# Recognition of an isochorismatase-like protein by a nanobody

The starting design is a nanobody (VHH) modelled against an isochorismatase-like domain-containing protein from Actinomycetes. All structures and effects described here are computational predictions, and none has been confirmed by experiment.

Target sequence: MNPSTTALVNVHWQRDIVTREGAFGPFFADEVEGRDAVKHAAQALATAREQGALVVYARAAFRPGYPDLVQNCALYEQVAATQCLQEGSEGAEIIPELAPRTGEPVITHARISAFQGTELDLILRARGITHVLVTGVATNVTVEGTARDAVGLGYRTVLVADACAAADERAHDATLATFGLLGSTLNSTDLADAFTTEEIAE

Starting nanobody: DVQLVESGGGLVQPGGSLRLSCAASESALKLYTMAWYRQGPGEQRELVAVITTRGRPHYADSVKGRFTISRDNAKNMVYLLMSNLRPEDTAVYYCNRALENPWGQGTQVTVSS

A model of the two together, with the target as the first chain:
Amino acid sequence: MNPSTTALVNVHWQRDIVTREGAFGPFFADEVEGRDAVKHAAQALATAREQGALVVYARAAFRPGYPDLVQNCALYEQVAATQCLQEGSEGAEIIPELAPRTGEPVITHARISAFQGTELDLILRARGITHVLVTGVATNVTVEGTARDAVGLGYRTVLVADACAAADERAHDATLATFGLLGSTLNSTDLADAFTTEEIAE
Amino acid sequence: DVQLVESGGGLVQPGGSLRLSCAASESALKLYTMAWYRQGPGEQRELVAVITTRGRPHYADSVKGRFTISRDNAKNMVYLLMSNLRPEDTAVYYCNRALENPWGQGTQVTVSS
Repeated sequence: MNPSTTALVNVHWQRDIVTREGAFGPFFADEVEGRDAVKHAAQALATAREQGALVVYARAAFRPGYPDLVQNCALYEQVAATQCLQEGSEGAEIIPELAPRTGEPVITHARISAFQGTELDLILRARGITHVLVTGVATNVTVEGTARDAVGLGYRTVLVADACAAADERAHDATLATFGLLGSTLNSTDLADAFTTEEIAE
Repeated sequence: DVQLVESGGGLVQPGGSLRLSCAASESALKLYTMAWYRQGPGEQRELVAVITTRGRPHYADSVKGRFTISRDNAKNMVYLLMSNLRPEDTAVYYCNRALENPWGQGTQVTVSS
């Protein structure tokens, strides 16, 4: 992979989603901790920064009063019930362990995929991106939705498997199995080697 | 699909105890994070307790210290032990896989003298 045409897209590393204190913490925090997913995401992030790959964040946030929330599924019903992920709240903030740097785009979205209704594709095209690496939570929801859209838009897509978590291992593994068909997976520790291995057929 | 059947509800006096049971139709319950929810008349359904596949419990603040969630994967059961019950605990209680639809029939808990 060429780092100069590769983007690392970090999905939903937000207090409400990945911490025990957050509104979705009861569902996700145990797997995030048990897989050490924050540490692995930090390793992938450091490697991408060192190699000059594009770093992008995607976070979920809703306007005050939730005019942009659609309660068409259990996930969004839970957002309404807890009044979480409000724009400007501490719960919508990216955790300090994975904090964005100045110049790293932070995409805000209100749907499943980080591409839906956002500037993500515009940013990736402007930077000549051909490869998209995805980290985040949940593996089978926004990670998968974002990765499927990336494949459908013509990007070569890679999941950083140890830097993703779902509510349970079964949900996580189902997404990884799919990405044997649609793209590939790697672990955070292999990313540096993946950047030094050039593809012969460009 | 896993079918879930709630039971163990009833009428109980304030300060009393009940144990709710959630029976799964399939032997794969161990693969899921499981939750208890409740809904009072005219109220939104609220999360009461979660138990993860790793066995870690989580509780709503309103029930912390009084309720205990547990699972028996060998029997495909999830339990909610409710103690020191209060009138405000009166609701239909539902067991489900976390963040999933649809809902079962639930089991009614009524706390009253």

Residues are numbered sequentially along each chain, without an antibody numbering scheme. The nanobody's CDR1 lies with L31 and Y32 against target R170, while T33 hydrogen-bonds to the target loop at A167 and D168. In CDR2, T52, R54 and R56 face the acidic helical residues D30 and E31 of the target. Binder L47, V50, H58, A98 and L99 gather around a nonpolar patch that includes target P26 and F27.

Mutations are always in the binder. Each design is compared with the parent sequence, the best one found up to that point.

## 1. Positions 31 and 58

With L31->F in CDR1 and H58->Y in CDR2, predicted binding is improved. The partners stay the same: F31 rests against target R170, and Y58 against target P26. Aromatic faces suit both arginine side chains and proline rings, so either contact may fit better, but the two effects cannot be separated. Both mutations enter the parent sequence.

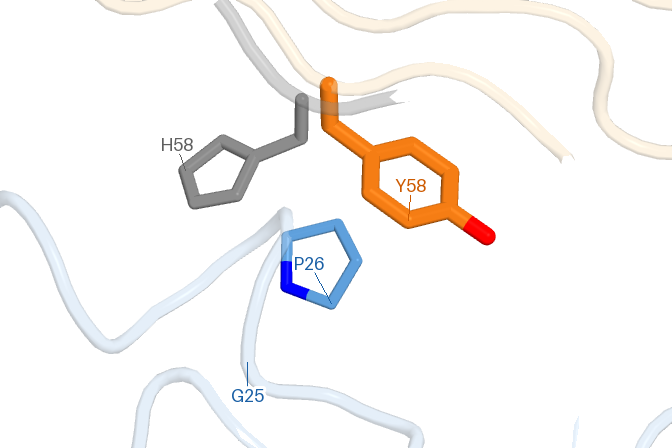
H58->Y beside target G25 and P26, with the old side chain gray, the new one orange and target residues blue. These views use one predicted model apiece and draw its polar contacts as dashes; the text follows the consensus of the predictions, so the two can differ.

## 2. Positions 32 and 100

The pair Y32->N and E100->D is predicted to be severely damaging. In CDR1, Y32 lies against target R170, whereas the shorter asparagine only grazes target D168. CDR3 position 100 has marginal contact with target A74 either way, which makes the lost aromatic contact the likelier cause. Neither mutation is kept.

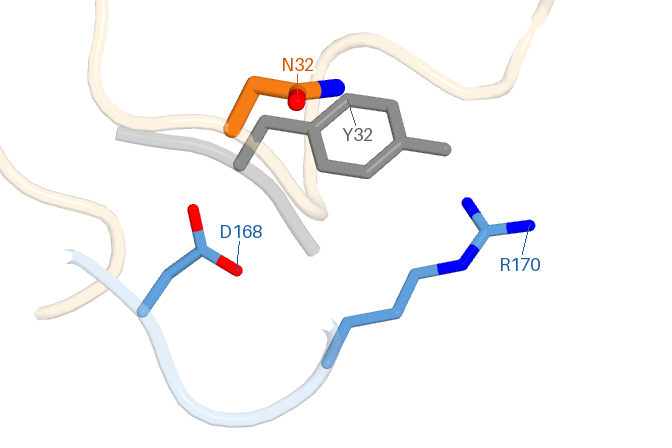
Y32->N with target D168 and R170.

## 3. Position 33

T33->W is predicted to destabilize the complex greatly and is discarded. The parent's threonine hydrogen-bonds to the backbone of target A167, and its own backbone bonds to target D168. With tryptophan, the model finds no reliable placement for the nanobody. A bulky indole is probably a poor substitute for a small hydroxyl-bearing side chain so close to the target's main chain.

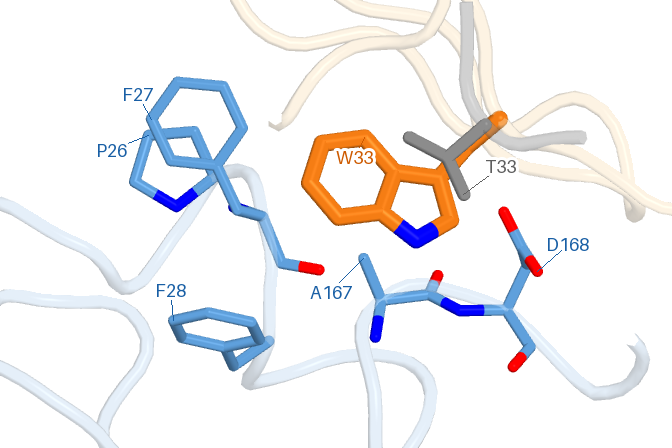
T33->W laid onto the parent's pose, with target P26, F27, F28, A167 and D168.

## 4. Positions 33 and 53

Predicted binding is sharply reduced by T33->I together with T53->H. Isoleucine touches target F27 and A167 but makes neither of threonine's hydrogen bonds. In CDR2, H53 gains a hydrogen bond to target E31, while binder Y32 loses target R170 and binder R54 loses its packing against target D30 and G34. The new contacts apparently cannot repay these losses, and the parent stands.

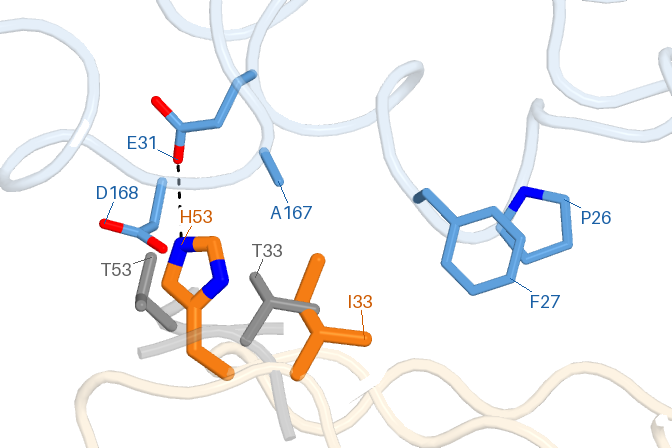
T33->I and T53->H with target P26, F27, E31, A167 and D168.

## 5. Positions 54 and 58

Combining R54->N and Y58->R in CDR2 is predicted to be highly damaging. In the parent, R54 forms a salt bridge with target E31 and Y58 covers target P26. Asparagine cannot supply that charge, and arginine lacks the ring. The variant's placement is too uncertain to show which change matters more, and both are dropped.

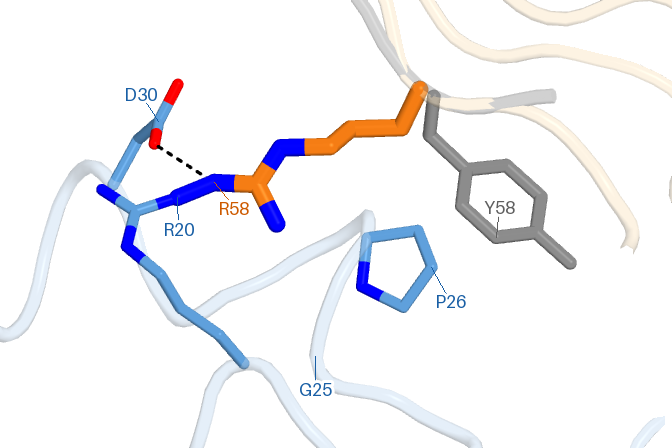
Y58->R with target R20, G25, P26 and D30.

## 6. Position 33

T33->M is predicted to destabilize the complex strongly. Methionine reaches target F27, but the hydrogen bonds to target A167 and D168 disappear. Since even a flexible nonpolar chain fares poorly, this site seems to need threonine's hydroxyl, its compactness or both. T33 stays.

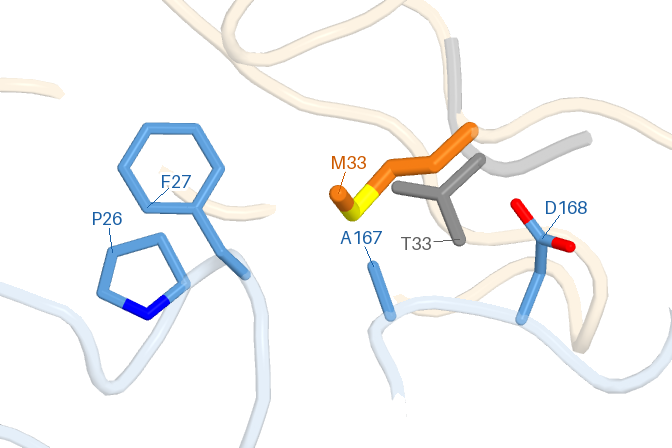
T33->M with target P26, F27, A167 and D168.

## 7. Positions 50 and 98

For V50->L in CDR2 with A98->L in CDR3, predicted binding is greatly reduced. Both original residues touch target F27, and V50 also meets target P26. Leucine preserves their nonpolar character but adds volume, so crowding around F27 is plausible, although no dependable model of the complex emerges to confirm it. The smaller residues remain.

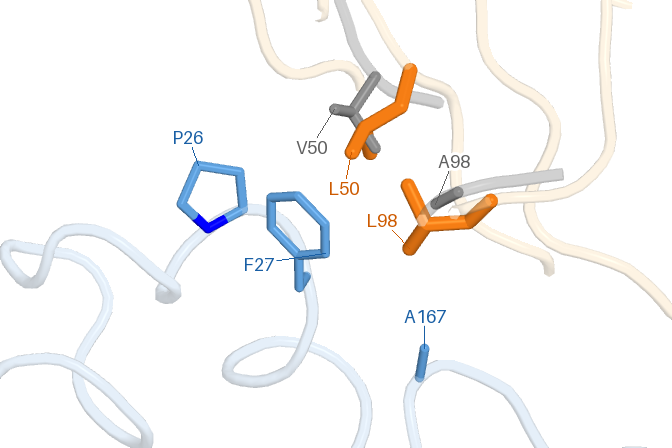
V50->L and A98->L with target P26, F27 and A167.

## 8. Position 58

On its own, Y58->R is predicted to be severely damaging. Arginine still reaches target P26, but it also brings its positive charge up against target R20, which binder R56 already approaches. Repulsion and the loss of the ring are both reasonable explanations. This mutation is thus sufficient for a large loss without R54->N, and Y58 is retained.

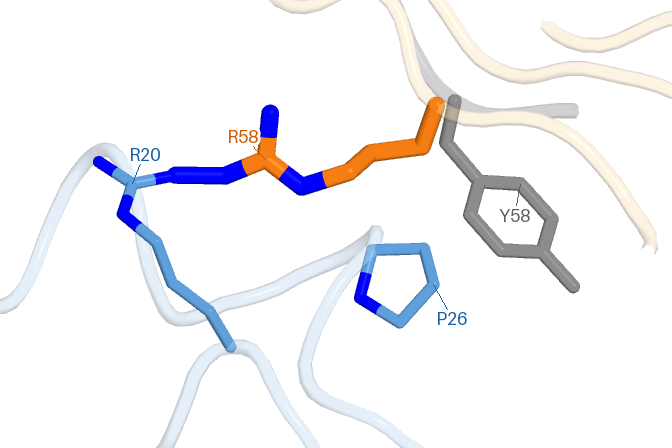
Y58->R with target R20 and P26.

## 9. Positions 99 and 101

The CDR3 mutations L99->V and N101->F are predicted to destabilize the complex greatly. L99 nestles among target F24, F27, F28 and Q78, whereas the shorter valine meets only target A74. F101 finds no consistent partner in place of asparagine's slight contact with target C73 and A74. Withdrawal from the phenylalanine cluster probably dominates, and the pair is set aside.

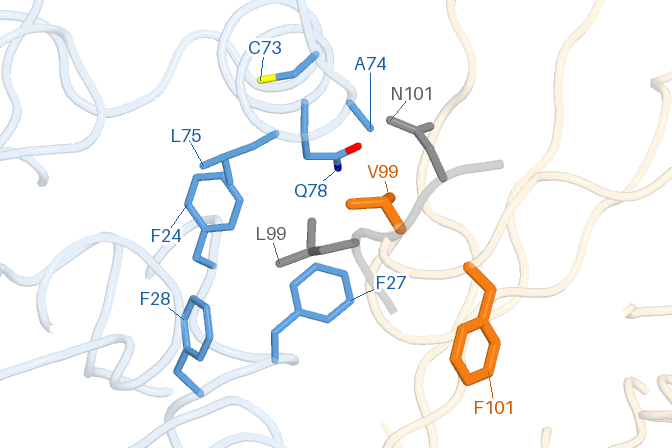
L99->V and N101->F with target F24, F27, F28, C73, A74, L75 and Q78.

## 10. Positions 32 and 54

Y32->I with R54->K is predicted to be damaging. Isoleucine loses the contact with target R170. Lysine keeps the positive charge but forms no salt bridge with target E31 and only skims target D30 and G34, suggesting that arginine's reach and broad guanidinium group matter. Binder N101 gains contact with target A74, but the parent sequence remains preferable.

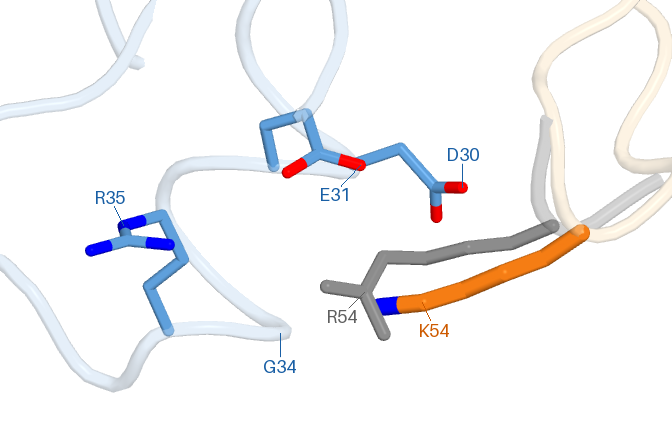
R54->K with target D30, E31, G34 and R35.

## 11. Position 28

A28->E in CDR1 is predicted to be advantageous. Alanine only brushes target R170, and glutamate has no persistent target contact, so direct contacts do not explain the gain. Longer-range attraction to R170 is possible but unproven. E28 joins F31 and Y58 in the parent sequence.

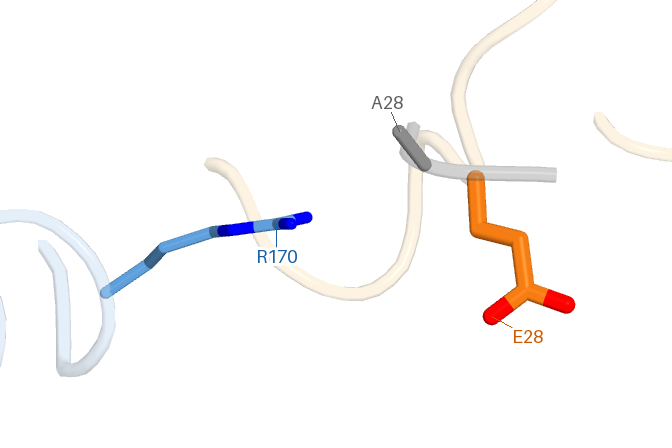
A28->E with target R170.

## 12. Positions 53 and 57

Together, T53->S and P57->L in CDR2 are predicted to stabilize the complex. Position 53 hydrogen-bonds to target E31 in both parent and variant, and position 57 stays out of steady contact. The gains lie elsewhere: binder T33 closes against target A167, framework Y37 meets target F27, and framework Q44 hydrogen-bonds to target Q71. Losing a methyl group or a rigid proline may let the nanobody settle differently. Both mutations are carried forward.

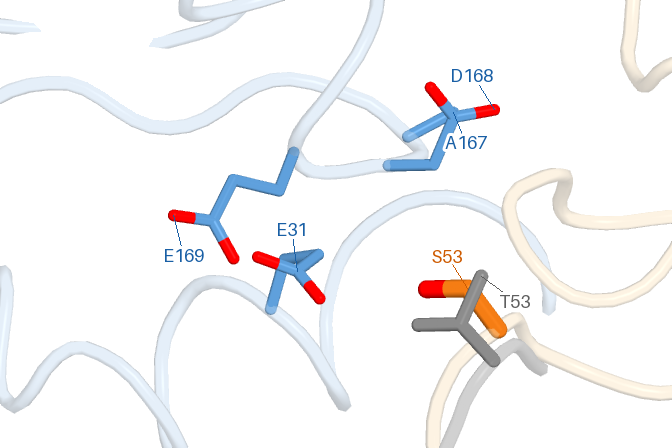
T53->S with target E31, A167, D168 and E169.

## 13. Positions 31 and 58

Predicted binding is greatly reduced when F31->S accompanies Y58->K. Serine retains only a trace of the contact with target R170. Lysine touches target P26 but gives up target G25, which tyrosine covers in this parent. The result agrees with a preference for broad rings at these sites, without showing how the loss divides between them. Both rings stay.

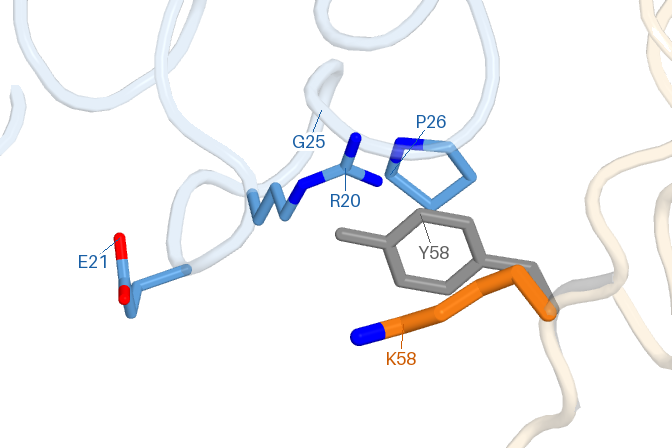
Y58->K with target R20, E21, G25 and P26.

## 14. Positions 33 and 56

T33->Y with R56->D is predicted to be highly damaging, and the complex cannot be modelled with confidence. Tyrosine puts another large side chain beside the target's A167 loop. Aspartate would relieve the like-charge pairing of binder R56 with target R20, but would also replace a salt bridge to target D30 with opposing negative charges. Either mutation could be responsible, and neither is adopted.

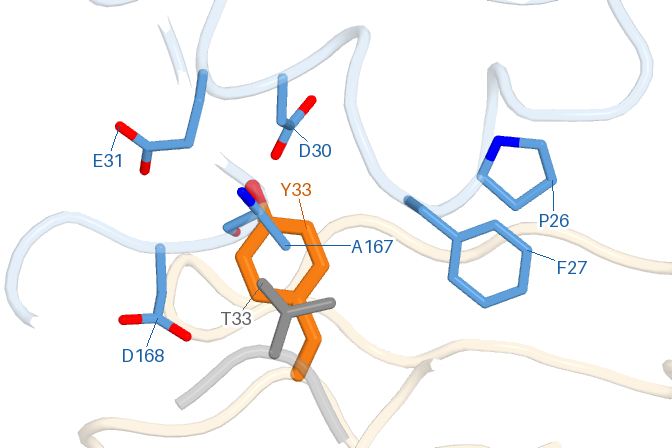
T33->Y with target P26, F27, D30, E31, A167 and D168.

## 15. Positions 53 and 99

The combination of S53->R and L99->Y is predicted to destabilize the complex strongly. R53 forms salt bridges with target E31 and E169, but both it and binder R54 now lie near the positive target R35. Y99 keeps target F28 and L75 and reaches V141, while losing F24, F27 and Q78. The parent's salt bridge from binder R45 to target E77 and hydrogen bond from binder N101 to target A74 also vanish. New ion pairs apparently do not offset this rearrangement, so the parent is kept.

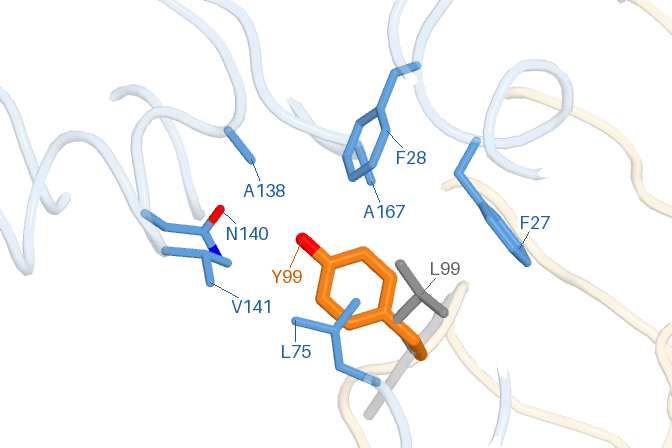
L99->Y with target F27, F28, L75, A138, N140, V141 and A167.

## 16. Position 52

T52->N in CDR2 is predicted to be damaging. Asparagine preserves the hydrogen bond to target D30 but not threonine's close packing against it. Binder T33 gains a hydrogen bond to target D168, yet binder Y32, T33 and Y37 lose their packing against target R170, A167 and F27, respectively. Threonine's shape seems to help seat the wider interface, and it is retained.

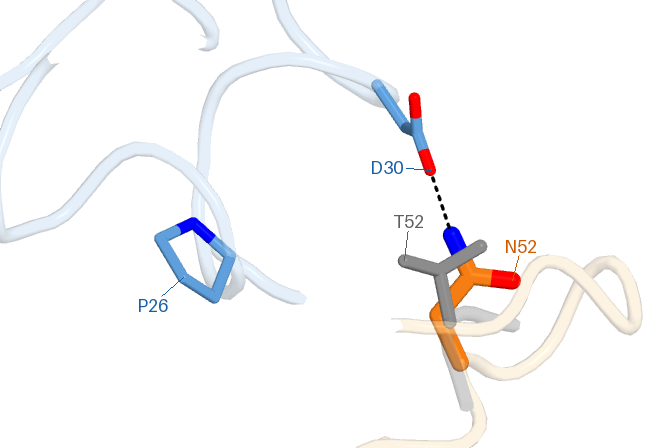
T52->N with target P26 and D30.

## 17. Positions 31 and 98

With F31->V and A98->R, predicted binding is reduced. Valine only grazes target R170. R98 trades alanine's contact with target F27 for target A167, A171 and a salt bridge to D168, while binder R97 loses its own bridge to D168. Nonpolar contacts shift too, with binder A35 and V50 gaining target F27 and binder L99 losing target F28. The ion pair seems merely to change hands, and the design is not kept.

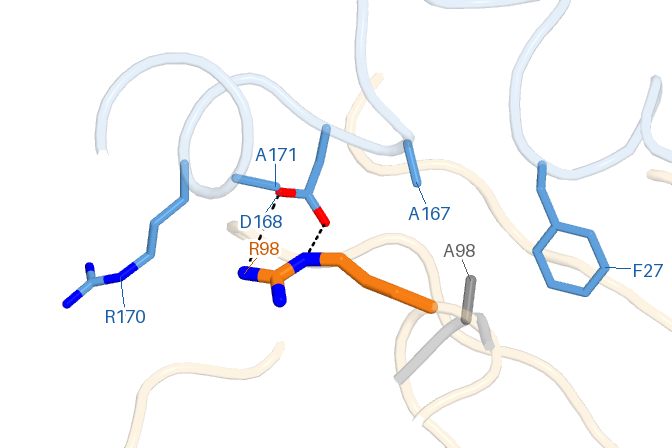
A98->R with target F27, A167, D168, R170 and A171.

## 18. Positions 98 and 101

A98->G and N101->F are together predicted to destabilize the complex. Glycine gives up most of the contact with target F27, and phenylalanine cannot reproduce asparagine's hydrogen bond to the backbone of target A74. Binder Q44, R97 and L99 also lose target Q71, D168 and F28, respectively, suggesting a looser fit in and around CDR3. The parent sequence is unchanged.

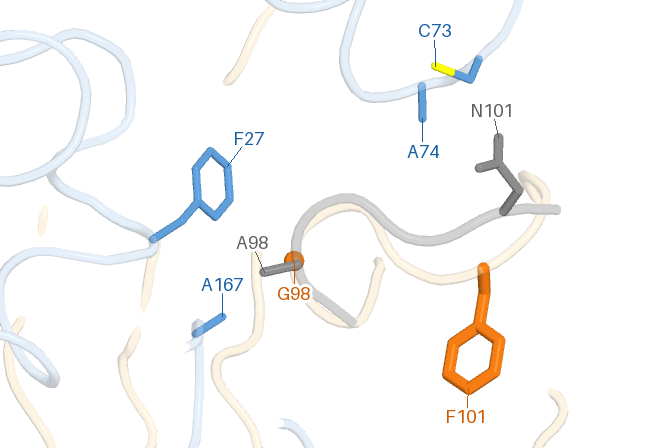
N101->F and A98->G with target F27, C73, A74 and A167.

## What the target asks of a binder

The best sequence is design 12, which carries A28->E, L31->F, T53->S, P57->L and H58->Y. Its interface is modelled with confidence, and its predicted binding is greatly improved over the start.

Final nanobody: DVQLVESGGGLVQPGGSLRLSCAASESELKFYTMAWYRQGPGEQRELVAVITSRGRLYYADSVKGRFTISRDNAKNMVYLLMSNLRPEDTAVYYCNRALENPWGQGTQVTVSS

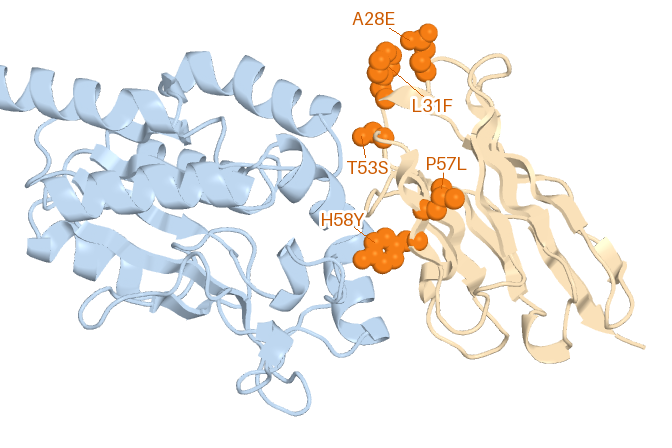
The whole final complex, with the target pale blue, the binder pale orange and side chains that differ from the start as orange spheres.

The predictions favor a closely fitted nonpolar center. Binder L99 sits among target F24, F27, F28 and L75, while the compact V50 and A98 flank target P26 and F27, supported by framework Y37 and L47. Aromatic side chains are favored at binder 31 and 32 against target R170, and at binder 58 over target G25 and P26. Much of this evidence comes from paired mutations, so individual contributions remain uncertain.

Around that center, the predictions favor small hydroxyl-bearing residues: binder T33 at the target's A167 loop, T52 at D30 and S53 at E31. Binder R54, R56 and R97 pair with target E31, D30 and D168, respectively, and binder N101 bonds to the backbone of target A74. Binder E28 is also favored, though it has no steady partner.

The changes to avoid, by the same predictions, are larger or nonpolar side chains at binder 33, a positive charge at 58 near target R20, and resizing the residues around target F27. An added salt bridge or hydrogen bond does not pay in these designs when the surrounding fit is lost.